# Changing an antibody Fv against a putative Se/S carrier protein-like domain-containing protein

Target sequence: MLLLTFNHSHDAMHAETVIDRHSIKGRLIPTPERISAQCGLTLKLPEADIETIQQLMQAESIQPSGYYGVDNSGTYTTLSES

Starting Fv, numbered sequentially along each chain: VH: EVQLVESGGGLIQPGGSLRLSCAASGLTISSYFISWVRQAPGKGLEWVSVIFNNGATYYADSVKGRFTISRDNSKNTLYLQMNSLRAEDTAVYYCARYDEFDVSWGQGTLVTVSS VL: DIQMTQSPSSLSASVGDRVTITCQASQDVKFRLNWYQQKPGKAPKLLIYDADTLATGVPSRFSGSGSGTDFTFTISSLQPEDIATYYCQQLYGHPRTFGQGTRLEIK

Here is the predicted structure of the unmutated complex.
Amino acid sequence: MLLLTFNHSHDAMHAETVIDRHSIKGRLIPTPERISAQCGLTLKLPEADIETIQQLMQAESIQPSGYYGVDNSGTYTTLSES
Amino acid sequence: EVQLVESGGGLIQPGGSLRLSCAASGLTISSYFISWVRQAPGKGLEWVSVIFNNGATYYADSVKGRFTISRDNSKNTLYLQMNSLRAEDTAVYYCARYDEFDVSWGQGTLVTVSS
Amino acid sequence: DIQMTQSPSSLSASVGDRVTITCQASQDVKFRLNWYQQKPGKAPKLLIYDADTLATGVPSRFSGSGSGTDFTFTISSLQPEDIATYYCQQLYGHPRTFGQGTRLEIK
Repeated sequence: MLLLTFNHSHDAMHAETVIDRHSIKGRLIPTPERISAQCGLTLKLPEADIETIQQLMQAESIQPSGYYGVDNSGTYTTLSES
Repeated sequence: EVQLVESGGGLIQPGGSLRLSCAASGLTISSYFISWVRQAPGKGLEWVSVIFNNGATYYADSVKGRFTISRDNSKNTLYLQMNSLRAEDTAVYYCARYDEFDVSWGQGTLVTVSS
Repeated sequence: DIQMTQSPSSLSASVGDRVTITCQASQDVKFRLNWYQQKPGKAPKLLIYDADTLATGVPSRFSGSGSGTDFTFTISSLQPEDIATYYCQQLYGHPRTFGQGTRLEIK
């Protein structure tokens, strides 16, 4: 499972629209407390690969603040941060 | 353990006002999407309102302009201020917390709007 | 508003039967659909989220499928404790509308 964080809620909403346009499974969730105590929005992508998503975000000029992996045991891994 | 407890329901006349509370324990209410969902007696579930962790709010059209969702983070409590109450607002009111893997529900509080 | 239409409105089945309930959205809701179980006098309980993902602690006889406008909820082998009303909910738009419910009884 891939998570994308954002500094601004309108960027999160824009990213959700982009994945919808490309028929990519996902939705916005509140940013998990383990990642940040800030009251942010996070895009949850259960089946996407990070390279595909990075290319889509670049093409739409969306700058996520971070990319995180979550494994089956619920362990979070930082994959990239801005 | 996550627990949500609704309170403040009761009998009120049409046109009256009532404030519902949802006290949370085992979670920080400002870290989640928290919704009000209602169920009229013998009827289905109806989504009423949500407050996002970032403070954004949304309402069902049937309550927009009459109901206000809010929270007090120091008390870890969600509120629903209900004004200009109508008979069709009669329902059990639940609060529900959404996270990345689950939805937690309170037990509900009954609001009856009747002459 | 996005309307969610469940079918059937009620059904009766025997223990061990395969039960199927459908939910149709008035517009594309992607995969943003939950299924809930509600027993009389109780709060709803999440069974399925994101159309097809089983919630923690939910028995494997429950499953969900579909995307877009057509969604299916299945009980592979009906148990006596599955007597309840079942609801779908879309989480694509605001308001986050529910289906009208499906009342399930056991013969």

All structures and binding effects described here are predicted by computation, not measured.

## VH Tyr32→Ile and VL Tyr92→His

VH Tyr32 in CDR-H1 grazes target Pro30 and Glu33, while VL Tyr92 in CDR-L3 brushes target Asp20. Changing both brings a large predicted loss. No reliable binding arrangement emerges, which such light contacts do not explain. The starting Fv remains the parent, the best design so far.

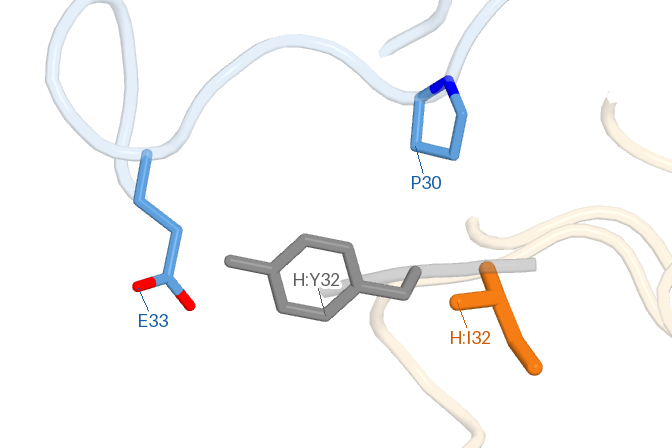
VH Tyr32→Ile near target Pro30 and Glu33, with the old side chain gray, the new one orange and target residues blue. These views use one predicted model apiece and draw its polar contacts as dashes; some don't hold up in repeat predictions, and the text doesn't count them.

## VL Arg32→Lys and VL Tyr92→His

VL Arg32 in CDR-L1 forms salt bridges with target Glu16 and Asp20, packs against Glu16 and Arg27, and hydrogen-bonds to the Gly26 backbone. VL Tyr92 skims target Asp20. The predicted effect is positive, and this candidate becomes the parent.

Lys32 keeps both salt bridges and the Arg27 packing, so a positive charge still faces the target's acidic helix. His92 only brushes Asp20, and no added contact explains the gain. Its presence here does point to Ile32 as the likelier problem in the previous candidate.

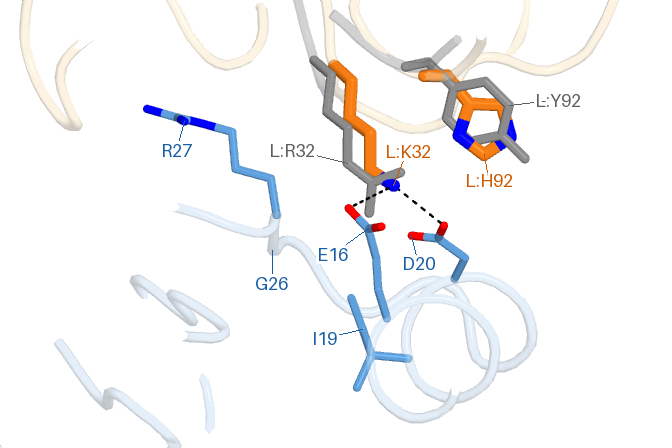
VL Arg32→Lys and Tyr92→His with target Glu16, Asp20, Gly26 and Arg27.

## VH Ser31→Asn

VH Ser31 in CDR-H1 packs against target Glu33 and hydrogen-bonds to it. The predicted effect is neutral, so the parent stays. Asn31 reproduces both contacts, suggesting that either small hydrogen-bond donor suits this carboxylate.

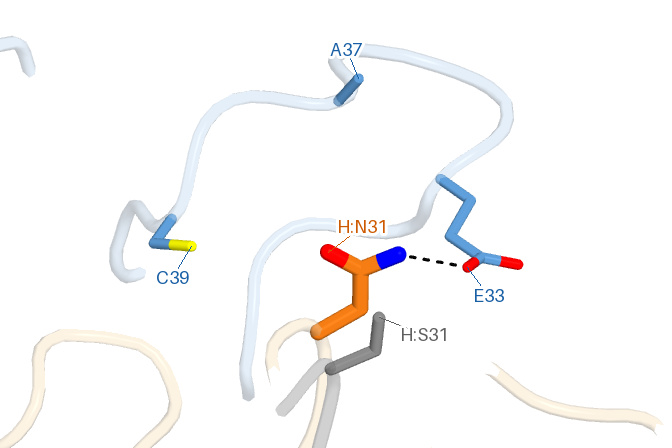
VH Ser31→Asn beside target Glu33, Ala37 and Cys39.

## VL Thr53→Asp

VL Thr53 in CDR-L2 lightly touches target Lys25. Predicted binding is essentially unchanged, and Thr53 is retained. Asp53 does form a salt bridge with that lysine, but VL Asp52 already pairs with it, so another acid may add little.

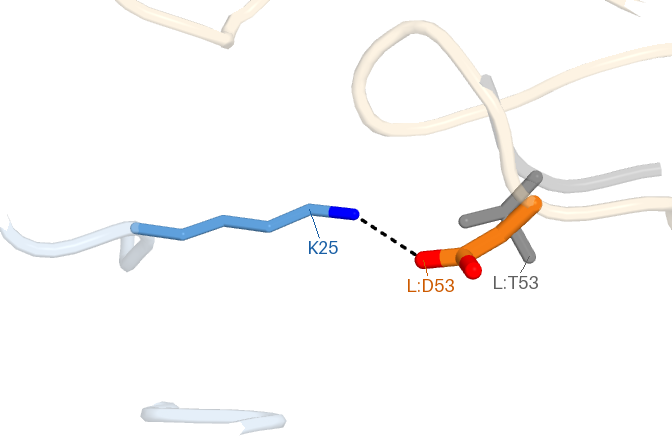
VL Thr53→Asp beside target Lys25.

## VH Phe101→Tyr and VL Asp50→Glu

VH Phe101 in CDR-H3 rests against target Met1, and VL Asp50 in CDR-L2 forms salt bridges with target Arg27 and Lys44. The result is a predicted loss, and neither change is kept.

Tyr101 preserves the Met1 contact, whereas Glu50 loses both bridges and merely skims target Lys25, Gly26 and Arg27. The longer acid probably misplaces its charge, although it is not tested alone.

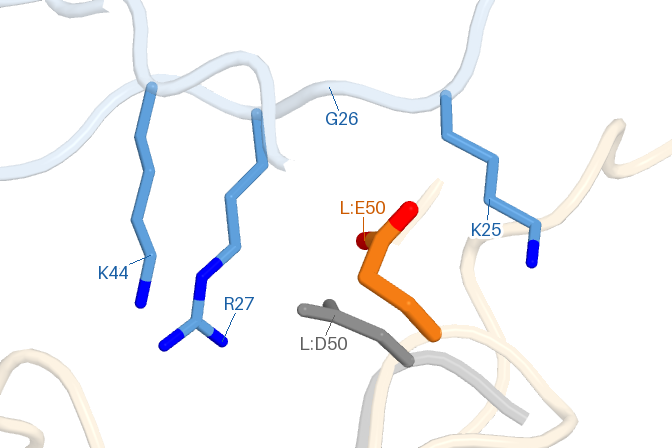
VL Asp50→Glu near target Lys25, Gly26, Arg27 and Lys44.

## VH Ser31→Asp and VL Lys32→Gln

VH Ser31 hydrogen-bonds to target Glu33, while VL Lys32 pairs with target Glu16 and Asp20. The predicted effect is strongly negative, leaving the parent in place.

The candidate has no dependable modelled complex. Either change could be responsible: Asp31 would bring a negative charge toward another, and neutral Gln32 cannot form salt bridges.

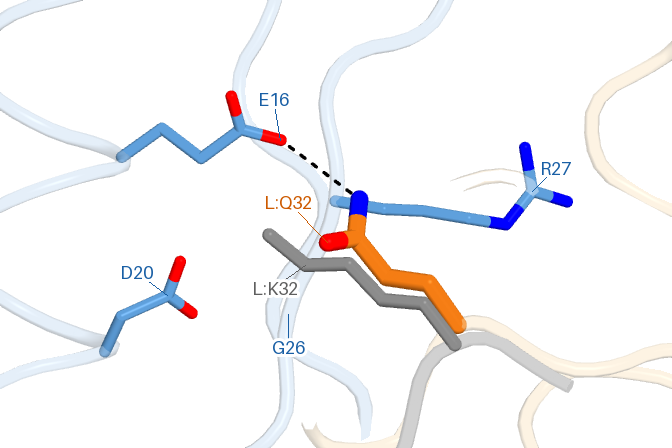
VL Lys32→Gln with target Glu16, Asp20, Gly26 and Arg27.

## VH Asn53→Leu

VH Asn53 in CDR-H2 packs against target Pro30 and Cys39 and hydrogen-bonds to the Gly40 backbone. A large predicted loss follows, and Asn53 stays. The Fv finds no convincing placement. Leucine is similar in size but lacks the amide, so the backbone hydrogen bond probably matters.

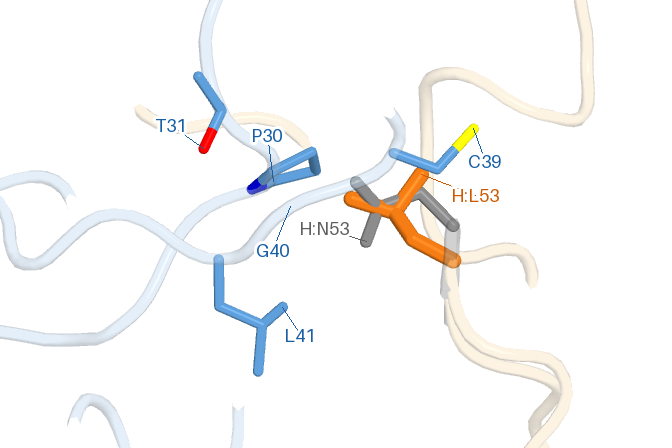
VH Asn53→Leu, overlaid on the parent's pose, near target Pro30, Cys39 and Gly40.

## VH Phe33→Tyr

VH Phe33 in CDR-H1 lies against a hydrophobic patch formed by target Ile29, Pro30 and Leu41. The predicted effect is sharply negative, and the change is dropped. Just one added hydroxyl leaves the binding arrangement uncertain, perhaps because the patch offers it neither room nor a polar partner.

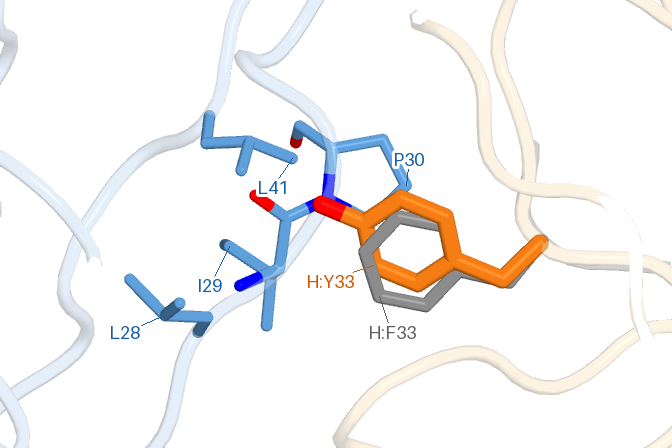
VH Phe33→Tyr, overlaid on the parent's pose, against target Ile29, Pro30 and Leu41.

## VL Phe31→Ser and VL Ala55→Glu

VL Phe31 in CDR-L1 packs against target Lys25, while VL Ala55 in CDR-L2 has no lasting target contact. Together the changes give a large predicted loss and are discarded.

No reliable complex is predicted. Serine cannot cover the lysine's hydrocarbon stem as a ring can, which is a plausible cause, though Glu55 may contribute.

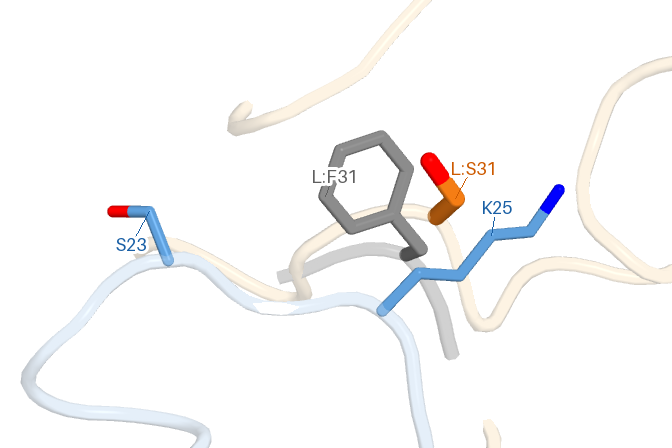
VL Phe31→Ser, overlaid on the parent's pose, near target Ser23 and Lys25.

## VH Ala56→Gln and VH Phe101→Asn

VH Ala56 in CDR-H2 makes no steady contact with the target, and VH Phe101 packs against target Met1. This pair yields a predicted gain and becomes the new parent.

Gln56 reaches lightly toward target Ser9, Met13 and Leu41, while Asn101 trades the Met1 contact for a hydrogen bond to target Lys44. That lysine also gains packing from VH Glu100 but loses its salt bridge with VL Asp50. The rearrangement may be favorable overall, but neither change can be credited alone.

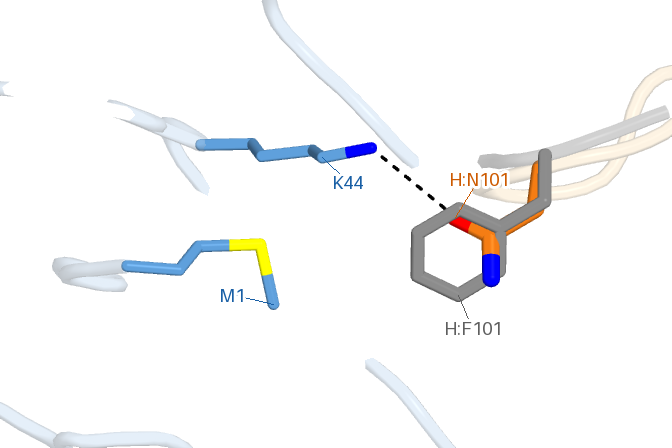
VH Phe101→Asn with target Met1 and Lys44.

## VH Tyr32→Ser and VL Phe31→Arg

VH Tyr32 brushes target Pro30, and VL Phe31 lies along target Lys25. The candidate shows a large predicted loss, so both rings stay.

Its placement on the target is unresolved. Arg31 could repel the lysine, while Tyr32 may help shape CDR-H1, which would also fit the loss in the Ile32 candidate.

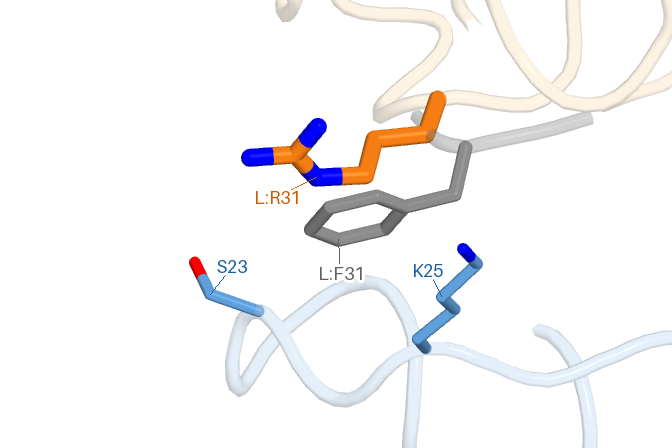
VL Phe31→Arg near target Ser23 and Lys25.

## VL Lys32→Arg

VL Lys32 bridges target Glu16 and Asp20 and packs against Arg27. Restoring arginine has a neutral predicted effect, and the parent keeps lysine.

Arg32 retains those contacts and recovers the Glu16 packing and Gly26 backbone hydrogen bond. Elsewhere, VH Glu100 swaps its backbone hydrogen bond with target Lys44 for a salt bridge. Either positive side chain seems adequate, hinting that the earlier gain owes more to VL His92, although the parent has since changed.

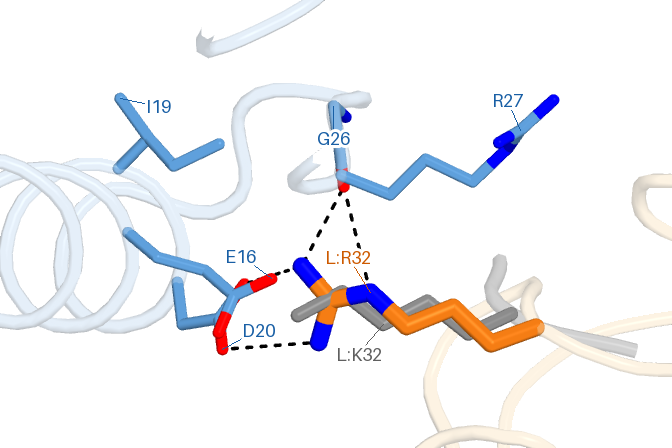
VL Lys32→Arg with target Glu16, Asp20, Gly26 and Arg27.

## VH Ser31→Asn and VH Ile34→Met

VH Ser31 hydrogen-bonds to target Glu33, while VH Ile34, also in CDR-H1, has no persistent target contact. There is no appreciable predicted gain or loss, so the parent stands. Asn31 again matches serine's contacts, and Met34 adds none, consistent with an interface left much as it was.

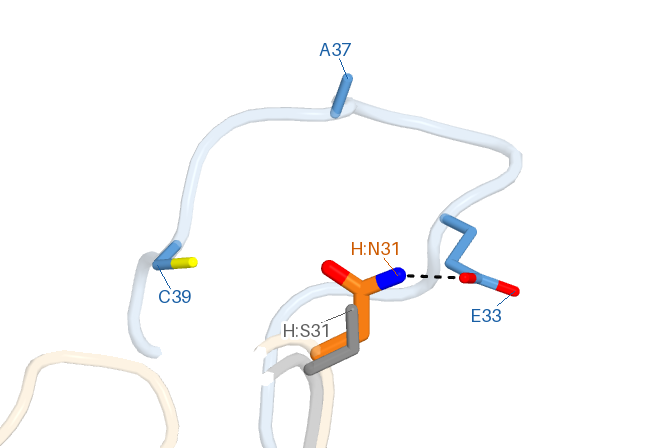
VH Ser31→Asn near target Glu33, Ala37 and Cys39.

## VH Phe33→Arg and VL Phe31→Lys

VH Phe33 covers target Ile29, Pro30 and Leu41, and VL Phe31 packs against target Lys25. The predicted effect is strongly negative, and neither change carries forward.

No credible binding arrangement remains. Arg33 would put a charge on a hydrophobic patch and Lys31 would face another lysine, so either could account for the loss.

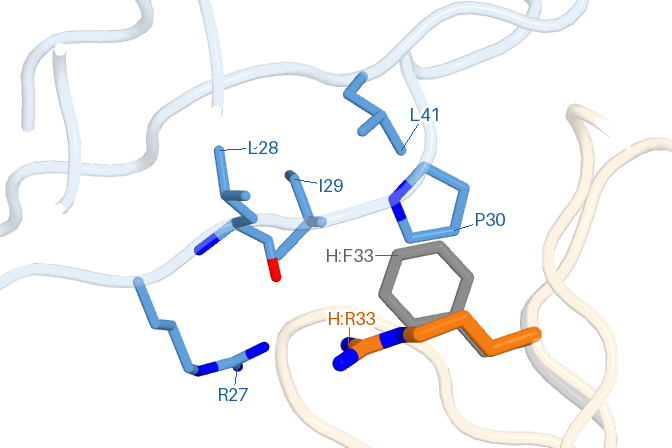
VH Phe33→Arg, overlaid on the parent's pose, near target Arg27, Ile29, Pro30 and Leu41.

## VH Phe52→Trp

VH Phe52 in CDR-H2 makes only glancing contact with target Leu41. This single change produces a predicted gain, making the candidate the parent.

Trp52 packs against Leu41, and nearby VH Gln56 now hydrogen-bonds to target Ser9. The larger ring probably fills space that phenylalanine leaves open, and may help position the glutamine.

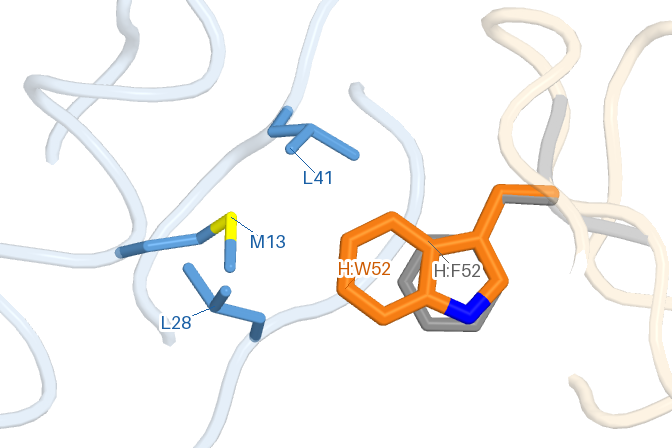
VH Phe52→Trp with target Met13, Leu28 and Leu41.

## VL Lys30→Gly and VL His94→Asn

VL Lys30 in CDR-L1 packs against target Asp20, while VL His94 in CDR-L3 makes no steady target contact. The predicted effect is negative, so the parent is retained.

Neither new residue holds a contact with the target, and VL Asp50 loses a backbone hydrogen bond with target Lys25. VH Trp52 gains contact with target Met13, and VL Lys32 with target Glu16 and Gly26, but these apparently do not compensate. Glycine may cost both packing and loop rigidity, though an effect of Asn94 cannot be excluded.

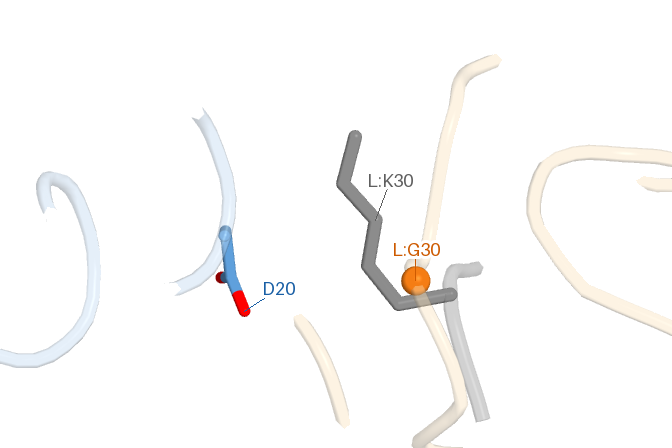
VL Lys30→Gly beside target Asp20.

## The resulting design

The best design carries VH Phe52→Trp, Ala56→Gln and Phe101→Asn, together with VL Arg32→Lys and Tyr92→His. It shows a large predicted gain over the starting Fv, with a confidently modelled interface.

Final sequence: VH: EVQLVESGGGLIQPGGSLRLSCAASGLTISSYFISWVRQAPGKGLEWVSVIWNNGQTYYADSVKGRFTISRDNSKNTLYLQMNSLRAEDTAVYYCARYDENDVSWGQGTLVTVSS VL: DIQMTQSPSSLSASVGDRVTITCQASQDVKFKLNWYQQKPGKAPKLLIYDADTLATGVPSRFSGSGSGTDFTFTISSLQPEDIATYYCQQLHGHPRTFGQGTRLEIK

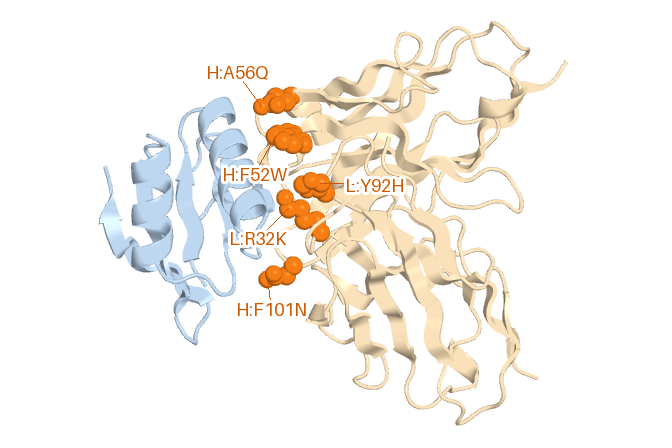
The whole final complex, with the target pale blue, the Fv pale orange and side chains that differ from the start as orange spheres.

## What this target wants from a binder

The predictions favor well-fitted aromatic rings on the target's Ile29, Pro30 and Leu41 patch: phenylalanine at VH 33 and tryptophan at VH 52. Around it, they favor neutral hydrogen-bonding side chains, with VH Asn53 at the target's Gly40 backbone and serine or asparagine at VH 31 facing target Glu33. VH Gln56 and Asn101, favored as a pair, reach target Ser9 and Lys44. VH Glu100, never varied, contacts target Arg27, Ile29, Lys44 and Tyr76.

On the VL side, the predictions favor complementary charges: lysine or arginine at VL 32 for target Glu16 and Asp20, VL Asp50 for target Arg27, and VL Asp52 for target Lys25. An extra acid beside that lysine brings no predicted benefit. VL His92 is worth keeping, although its contacts do not show why.

The clearest changes to avoid are tyrosine at VH 33 and leucine at VH 53. Evidence from paired changes also argues, less directly, against replacing VL Phe31, VL Lys30 or VH Tyr32, lengthening VL Asp50, neutralizing VL 32, or placing an acid at VH 31 or a charge at VH 33.